Scientist: A glycine sits in a helix of our target, a putative bacterial ThiS family domain protein, leaving the backbone open to an approaching antibody.

The target sequence is: MTPSGGLAMNIVLSGVLQKYAQYQREHSLAAETVQEAIQLLVGRFPAMGNVLLDSAGHPRKVHRMFLNGHQISPEQVGQCVKQEDRLEILTAIAGG

The starting antibody Fv is: VH: QVQLVQSGAEVKKPGSSVKVSCKASGGTSSNNLISWVRQAPGQGLEYLGWIVILLDDTKYNEKFKGRVTITADKSTSTAYMELSSLRSEDTAVYYCARSDEIDEYMLPFAYWGQGTMVTVSS VL: DVVMTQSPLSLPVTLGQPASISCRSSQSFLYRSGIFTFYWFQQRPGQSPRRLIYKISKRDSGVPDRFSGSGSGTDFTLKISRVEAEDVGVYYCMQSPLVSYTFGQGTKLEIK

Folding the sequences together gives this model.
């Protein structure tokens, strides 16, 4: 279900991460920052938290994040997002 | 309606282990999170850990890591919490609790079992 | 470690009067959505706990509207506008960062 008002941004998960999100690749989230989008995704899928975040709640280094195609670092997760922004999360560990 | 039924009270000696069961019924099992909490007599609530049954994915309170093992049997919708190397201070009521889903988000501690009294005495 | 400090620990209240319970967290968490921030629980004598409030201020199903939650940053409050006899029990706040759960020590509400 998409949030009312059309404020949604999208998280796109790599194949290895999709298992923890009911095998769904794209997720529409009503978030205002990258950090909030990640938190909302974990709120939908708690097991994603163990895979995506370290014990301090920061994104694990094995995952790379691209906001509208531009790589962002863990220090940039406070960055604002707009409606229809696209955050891709890619995991360096293949096949897993 | 969701219902959580726990195994009966136990009396244990120091150094032994206890395994408490929590059978869930009356709801969907998809992505549900089962958490374990204990309450020593006259004391507050203390979180132990959780499991997502479908993924067999667990998280533990670091205070108890190494002594607590949480498992599940998907076919019977039953979660288990095992606490080893028991001491008198482990005397408590042990509760299981299950998440609900509100607006697509999984929120913890929505439904609670009746509690299982575990008494550790010599 | 996150520490949740409730005040007061004991709260005698006259029937029909308001009650207020405070909870302070040792760490501030991001609360834009409220989903992973604060919850309130009620434990009546001899019963299991019951979730009252989620997302800082949202009442769970079946919770009377005399209960309200509020707060931000590190300071949170549960209010009961008019205490009834059935409200006797212990109230716990809980902070839910993404990784773990931490309960306050509890506030025992009694009718004086």
């Amino acid at each position: 279900m998409t949030p009312s008002g059309g404020l949604a941004m999208n998280i796109v998960l790599s194949g290895v991460l999709q298992k923890y999100a009911q095998y769904q690749r794209e997720h529409s989230l009503a978030a205002e920052t990258v950090q909030e989008a990640i938190q909302l995704l974990v709120g939908r899928f708690p097991a994603m938290g163990n895979v995506l975040l370290d014990s301090a709640g920061h994104p694990r280094k094995v995952h790379r994040m691209f906001l509208n195609g531009h790589q962002i670092s863990p220090e940039q997760v406070g960055q604002c997002v707009k409606q229809e922004d696209r955050l891709e999360i890619l995991t360096a560990i293949a096949g897993g | 309606q969701v219902q959580l039924v726990q195994s009966g009270a136990e009396v244990k000696k120091p150094g032994s282990s206890v395994k408490v069961s929590c059978k869930a019924s009356g709801g969907t099992s998809s992505n549900n999170l089962i958490s374990w909490v204990r309450q020593a007599p006259g004391q507050g609530l203390e979180y132990l850990g959780w499991i997502v049954i479908l993924l067999d994915d667990t998280k533990y309170n670091e205070k108890f890591k190494g002594r607590v093992t949480i498992t599940a049997d998907k076919s019977t919708s039953t979660a288990y919490m095992e606490l080893s190397s028991l001491r008198s201070e482990d005397t408590a009521v042990y509760y299981c609790a299950r998440s609900d889903e509100i607006d697509e988000y999984m929120l913890p501690f929505a439904y609670w079992g009746q509690g299982t009294m575990v008494t550790v005495s010599s | 470690d996150v520490v949740m400090t409730q005040s007061p620990l004991s709260l005698p209240v006259t029937l029909g009067q308001p009650a207020s319970i405070s909870c302070r967290s040792s760490q501030s968490f991001l609360y834009r959505s409220g989903i992973f921030t604060f919850y309130w629980f009620q434990q009546r004598p001899g019963q299991s706990p019951r979730r009252l409030i989620y997302k800082i201020s949202k009442r769970d199903s079946g919770v009377p509207d005399r209960f309200s939650g509020s707060g931000s940053g590190t300071d949170f409050t549960l209010k009961i506008s008019r205490v009834e006899a059935e409200d006797v029990g212990v109230y716990y706040c809980m902070q839910s960062p993404l990784v773990s759960y931490t309960f306050g020590q509890g506030t025992k509400l009694e009718i004086k």

HC and LC mark the antibody's heavy and light chains, and numbering is sequential along each chain. How does the Fv meet that glycine?

Colleague: All structures and shifts in binding here come from computation, not experiment. HC M106 makes a backbone-to-backbone hydrogen bond with the glycine, target G43, and rests against target P46. Next door, HC Y105 covers target L40, G43 and R44.

Scientist: What does HC M106W do, in CDR-H3?

Colleague: Computed binding goes down sharply. The mutant has no reliable bound arrangement, so I can only infer that tryptophan is too bulky for methionine's place beside target G43 and P46.

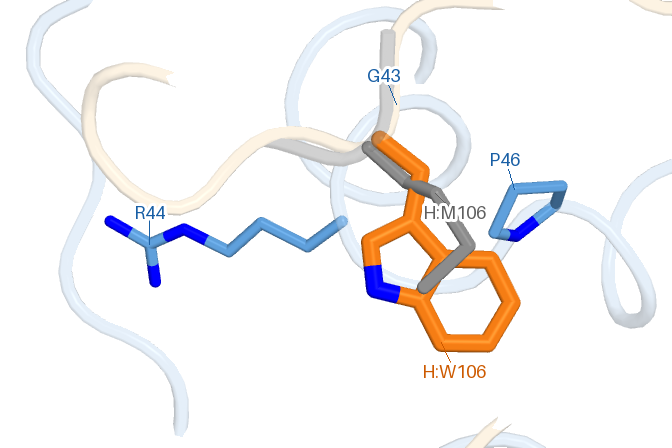
HC M106W is shown with the old side chain gray, the new one orange, and target G43, R44 and P46 blue. Only one of the repeated predictions is pictured each time, with dashes for its possible hydrogen bonds; the text follows the consensus of the predictions, so the two can differ.

Scientist: And HC E104G + LC Y31L + LC P97L?

Colleague: That is predicted to be helpful, and becomes the best design so far. HC G104 gives up glutamate's salt bridge to target R44. In CDR-L1, LC L31 meets target Q39, where tyrosine had no lasting contact, while LC position 97 stays off the target. HC W50 also moves from target N50 to P46, and LC L98 from target Q39 to G57. No single swap can take the credit.

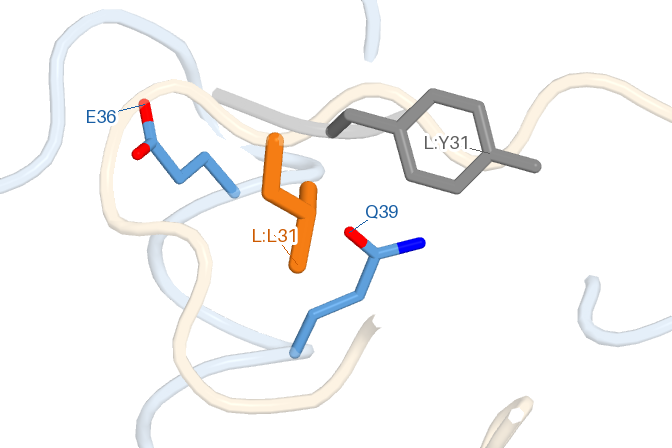
LC Y31L is shown beside target E36 and Q39.

Scientist: Building on that, what about HC L55F + HC G104N + LC L98I?

Colleague: It is expected to hurt, so it is dropped. In CDR-H2, HC F55 adds target K19 and A47 to leucine's contact with Y20. HC N104 leans on target R44, and LC I98 trades target G57 for L53. HC V52 gains target A47, but HC W50 loses target P46. That loss may matter, though the swaps can't be separated.

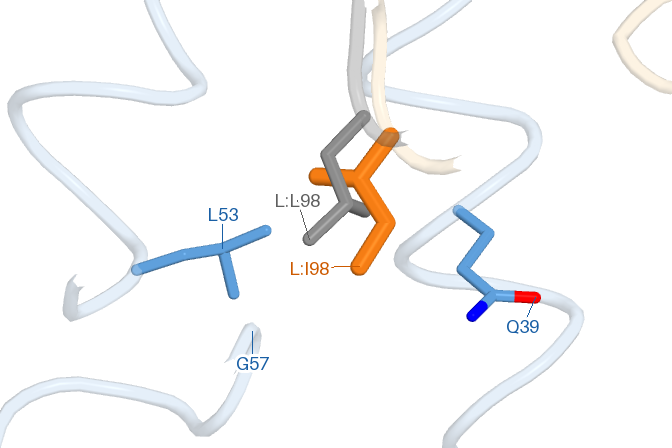
LC L98I is shown with target Q39, L53 and G57.

Scientist: How does HC G104I + HC Y105R + LC F36T fare?

Colleague: It is predicted to be very harmful, with no dependable placement on the target. The swaps remove the rings of HC Y105 and LC F36, which both lie over target L40 and G43. Losing that cover is a plausible cause, but the added bulk at HC position 104 could contribute.

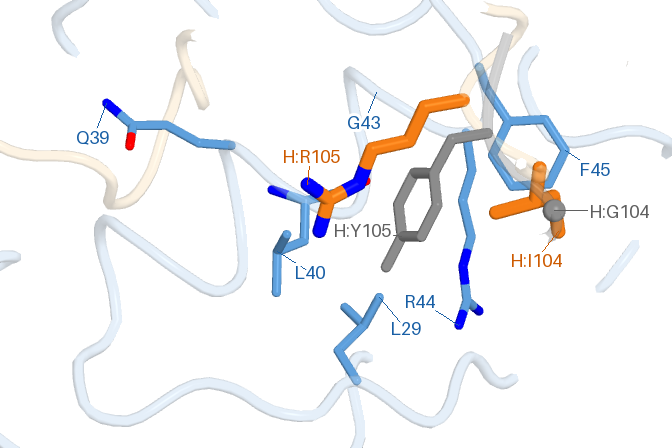
HC Y105R + HC G104I is overlaid on the earlier design's pose, with target L29, Q39, L40, G43, R44 and F45.

Scientist: What about HC N31Q, in CDR-H1?

Colleague: Computed binding is about level, so the swap isn't kept. The longer glutamine reaches target F45, where asparagine has no consistent partner in the best design so far, but the extra contact brings no evident benefit.

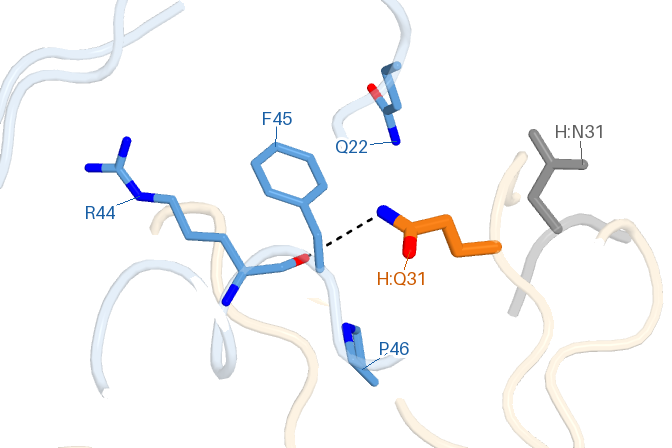
HC N31Q appears with target Q22, R44, F45 and P46.

Scientist: And HC G104Y + LC S33E + LC L98Y?

Colleague: That mutant is expected to hurt badly, and no convincing complex emerges. Beforehand, LC S33 makes a backbone hydrogen bond to target E36, LC L98 sits against target G57, and HC G104 grazes target R44. Glutamate might repel target E36, or either tyrosine might crowd the interface.

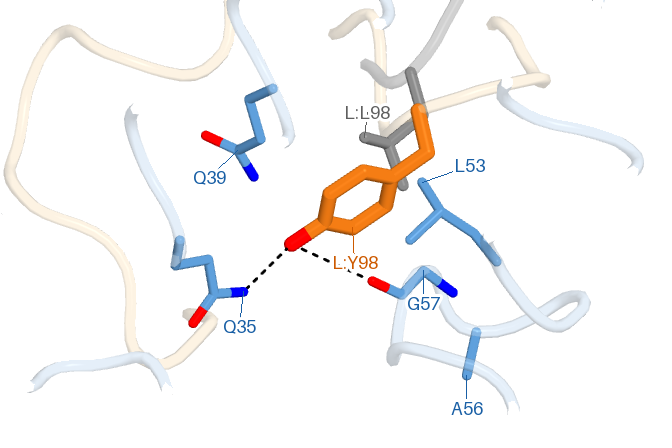
LC L98Y is shown with target Q35, Q39, L53, A56 and G57.

Scientist: What happens with LC I56V, in CDR-L2?

Colleague: It is predicted to be harmless, with no gain worth carrying forward. Neither side chain steadily engages the target, which probably explains why trimming a carbon matters little.

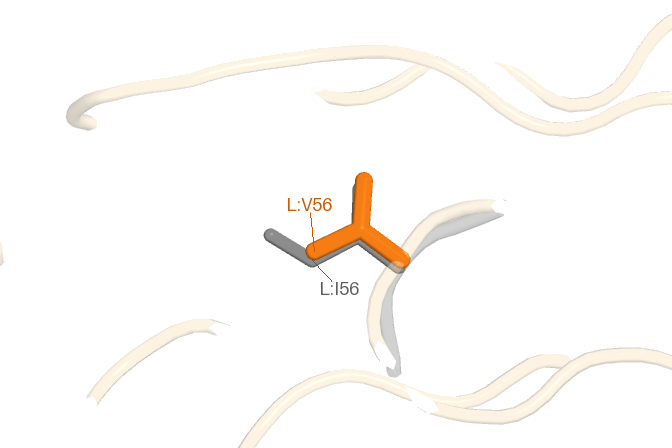
LC I56V is shown with no target residue near enough to draw.

Scientist: How about HC Y105E + LC L31H + LC I35E?

Colleague: Computed binding goes far down, and the mutant can't be placed reliably. The original residues meet the target helix: HC Y105 at L40, G43 and R44, LC L31 at Q39, and LC I35 faintly at L40. Putting charges around that leucine is probably costly, though no swap is isolated.

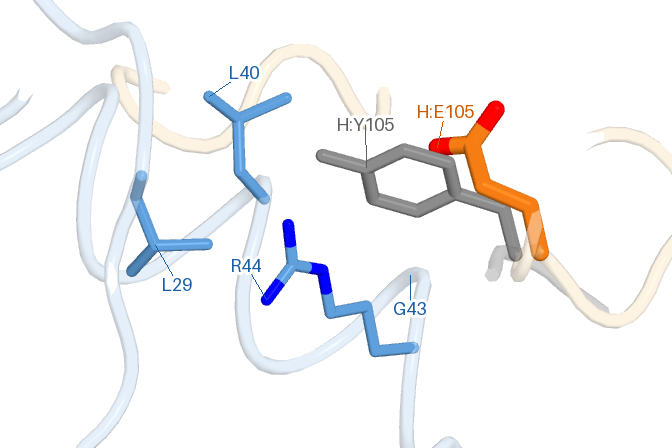
HC Y105E is overlaid on the earlier design's pose, beside target L29, L40, G43 and R44.

Scientist: What does HC L55D do alone?

Colleague: It is predicted to be very harmful. Leucine lies against target Y20, whereas aspartate finds no stable contact. Other contacts go too: HC L33 with target P46, LC R32 with target E32, and the hydrogen bond from HC D57 to target N50. A short, charged side chain seems a poor partner for that aromatic ring.

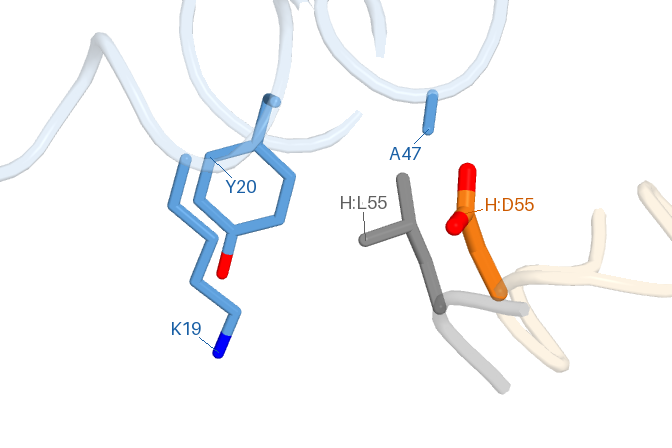
HC L55D is shown with target K19, Y20 and A47.

Scientist: And HC L55Q?

Colleague: That is expected to hurt, though less severely. Glutamine exchanges the contact with target Y20 for a hydrogen bond to the backbone of target K19, and HC D57 again loses its bond to target N50. The polar contact apparently can't replace leucine's nonpolar fit, so leucine stays.

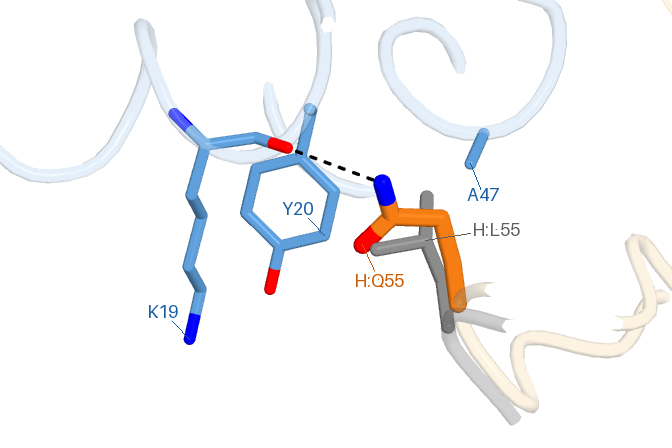
HC L55Q appears beside target K19, Y20 and A47.

Scientist: Back in CDR-H3, what about HC M106V?

Colleague: Computed binding goes up, making this the best design so far. Valine keeps both the backbone bond to target G43 and the contact with target P46, so the contacts alone don't explain it. Given the tryptophan result, I infer a tight space that suits a compact side chain with little flexibility to lose.

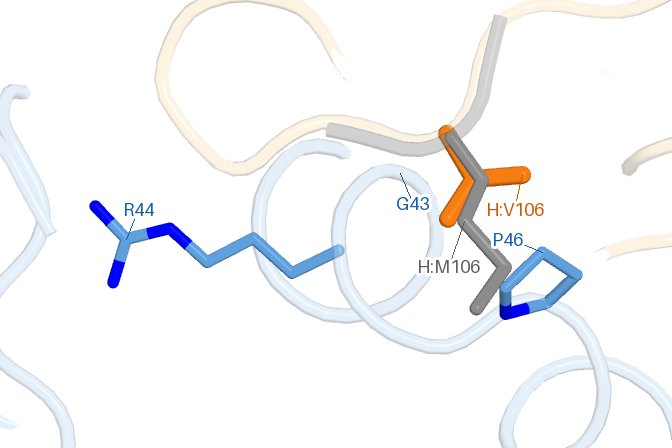
HC M106V is shown with target G43, R44 and P46.

Scientist: From there, what does LC V99N do, in CDR-L3?

Colleague: It is predicted to be harmless but no better, and valine stays. Asparagine still touches target P46 and adds a hydrogen bond to the backbone of target V42, while LC L98 picks up target Q39. The new bond may only repay the cost of stripping water from the amide.

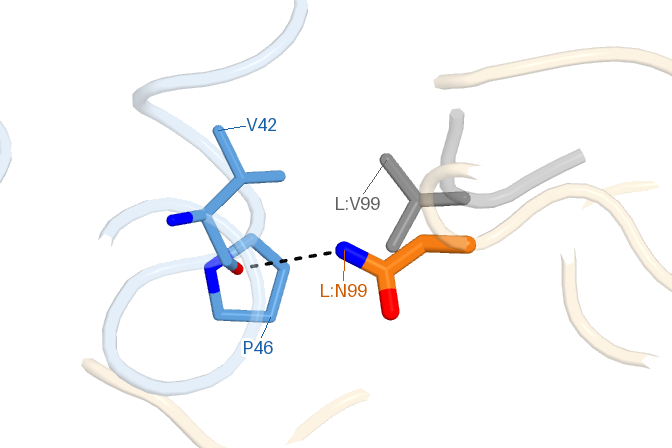
LC V99N is shown beside target V42 and P46.

Scientist: And HC Y105D?

Colleague: Computed binding goes down. Tyrosine spreads across target L40, G43 and R44, which aspartate only skims. New contacts appear elsewhere: HC N31 hydrogen-bonds to target Q22, LC R32 forms a salt bridge with target E36, and LC I35 meets target Q39. They apparently don't make up for the ring.

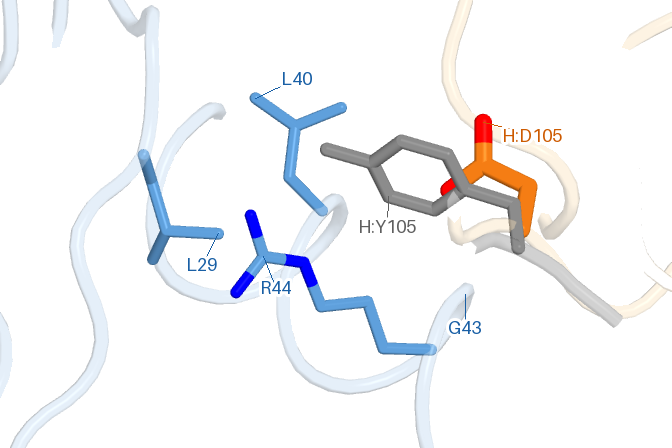
HC Y105D appears with target L29, L40, G43 and R44.

Scientist: What comes of LC L98E, in CDR-L3?

Colleague: It is expected to hurt a great deal. Leucine here only brushes target L53, A56 and G57. Glutamate settles against that glycine, but the antibody shifts on the target. Perhaps a negative charge is unwelcome on this largely nonpolar patch beside target D54.

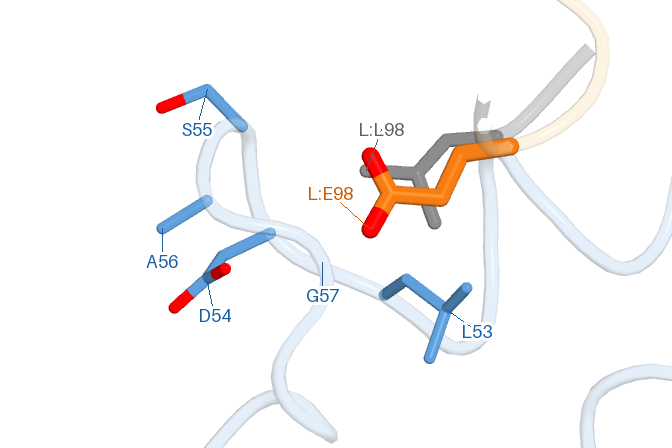
LC L98E is shown with target L53, D54, S55, A56 and G57.

Scientist: How about LC S33T, in CDR-L1?

Colleague: Computed binding hardly moves, and serine is retained. Its contact with target E36 is marginal at this stage, so threonine probably gives up little by having no regular partner.

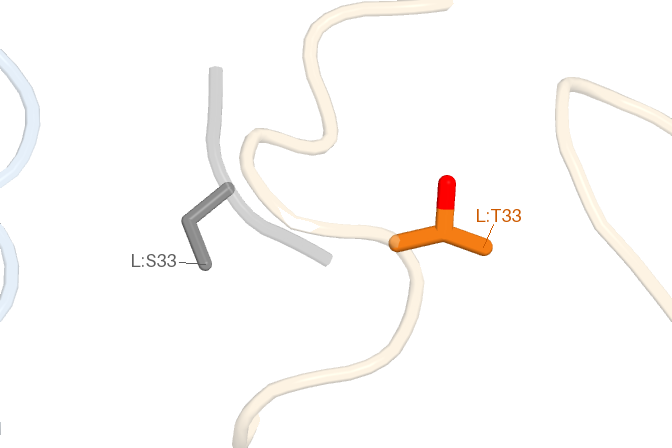
LC S33T is shown with the old binder overlaid on the new pose and no target residue near enough to draw.

Scientist: What about HC D57S, in CDR-H2?

Colleague: That is expected to help, and it becomes the best design so far. Like aspartate, serine rests on target A47 and hydrogen-bonds to target N50. The unchanged contacts offer no explanation, but a small neutral group may be cheaper to bury than a charged one.

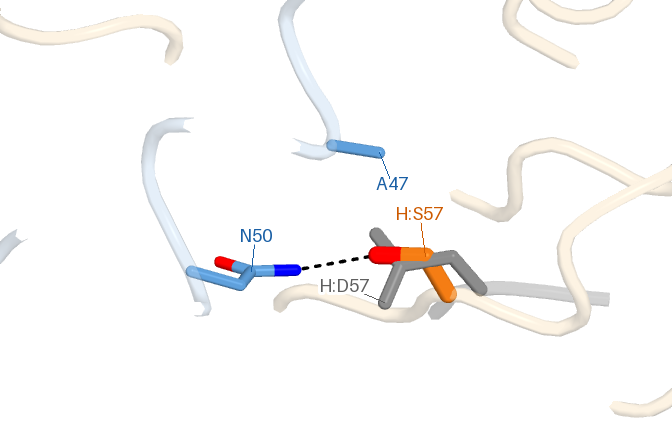
HC D57S is shown beside target A47 and N50.

Scientist: And LC T37F, in CDR-L1?

Colleague: It is predicted to be harmless, without an advantage, so it isn't adopted. Phenylalanine reaches target Q39, which threonine doesn't hold, and LC S33 gains contacts with target E36 and L40. However, LC L31 loses target Q39, LC R32 stops lying against target E32, and HC N31 leaves target Q22. The gains and losses seem to cancel.

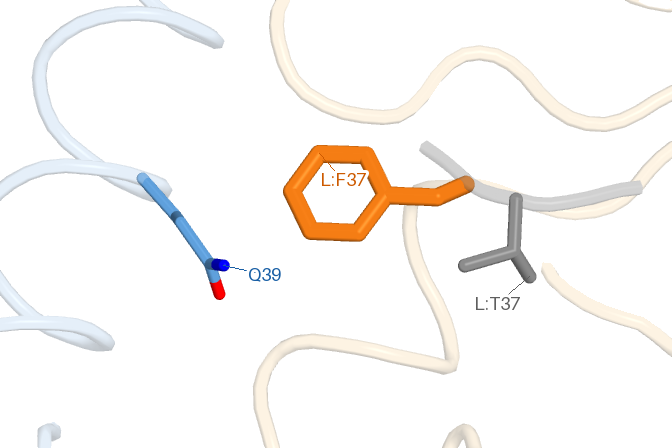
LC T37F is shown with target Q39.

Scientist: Which design is best overall?

Colleague: The one carrying HC D57S + HC E104G + HC M106V + LC Y31L + LC P97L. Its predicted binding is far better than the starting antibody's, and its interface is modelled with confidence.

Its sequence is: VH: QVQLVQSGAEVKKPGSSVKVSCKASGGTSSNNLISWVRQAPGQGLEYLGWIVILLDSTKYNEKFKGRVTITADKSTSTAYMELSSLRSEDTAVYYCARSDEIDGYVLPFAYWGQGTMVTVSS VL: DVVMTQSPLSLPVTLGQPASISCRSSQSFLLRSGIFTFYWFQQRPGQSPRRLIYKISKRDSGVPDRFSGSGSGTDFTLKISRVEAEDVGVYYCMQSLLVSYTFGQGTKLEIK

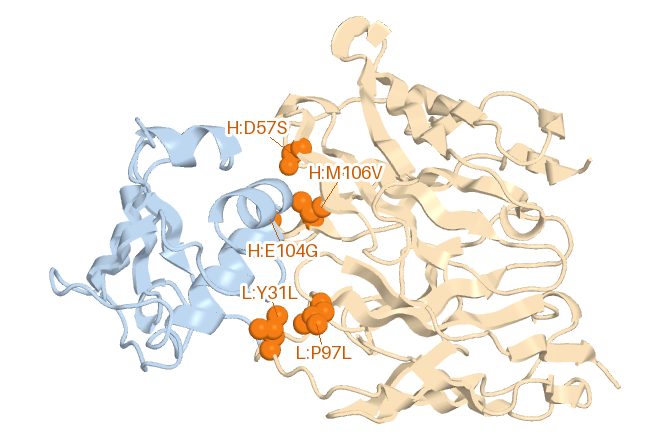
The whole final complex is shown with the target pale blue, the binder pale orange, and side chains that differ from the start as orange spheres.

Scientist: So what does this target want from a binder?

Colleague: The predictions favor nonpolar cover around target G43 and P46. That means aromatic HC Y105 over target L40 and G43, probably alongside LC F36, and compact HC V106 making the backbone bond. HC L33, HC W50 and LC V99 also surround target P46, though the last tolerates asparagine. Farther out, they favor leucine at HC position 55 against target Y20, a small neutral hydrogen-bonding residue at HC position 57 for target N50, and leucine at LC position 98. The salt bridge to target R44 appears dispensable, at least with the accompanying swaps.

They argue against great bulk at HC position 106, polar replacements for HC L55, and acidic ones for HC Y105 or LC L98. An added contact alone is no assurance of better predicted binding.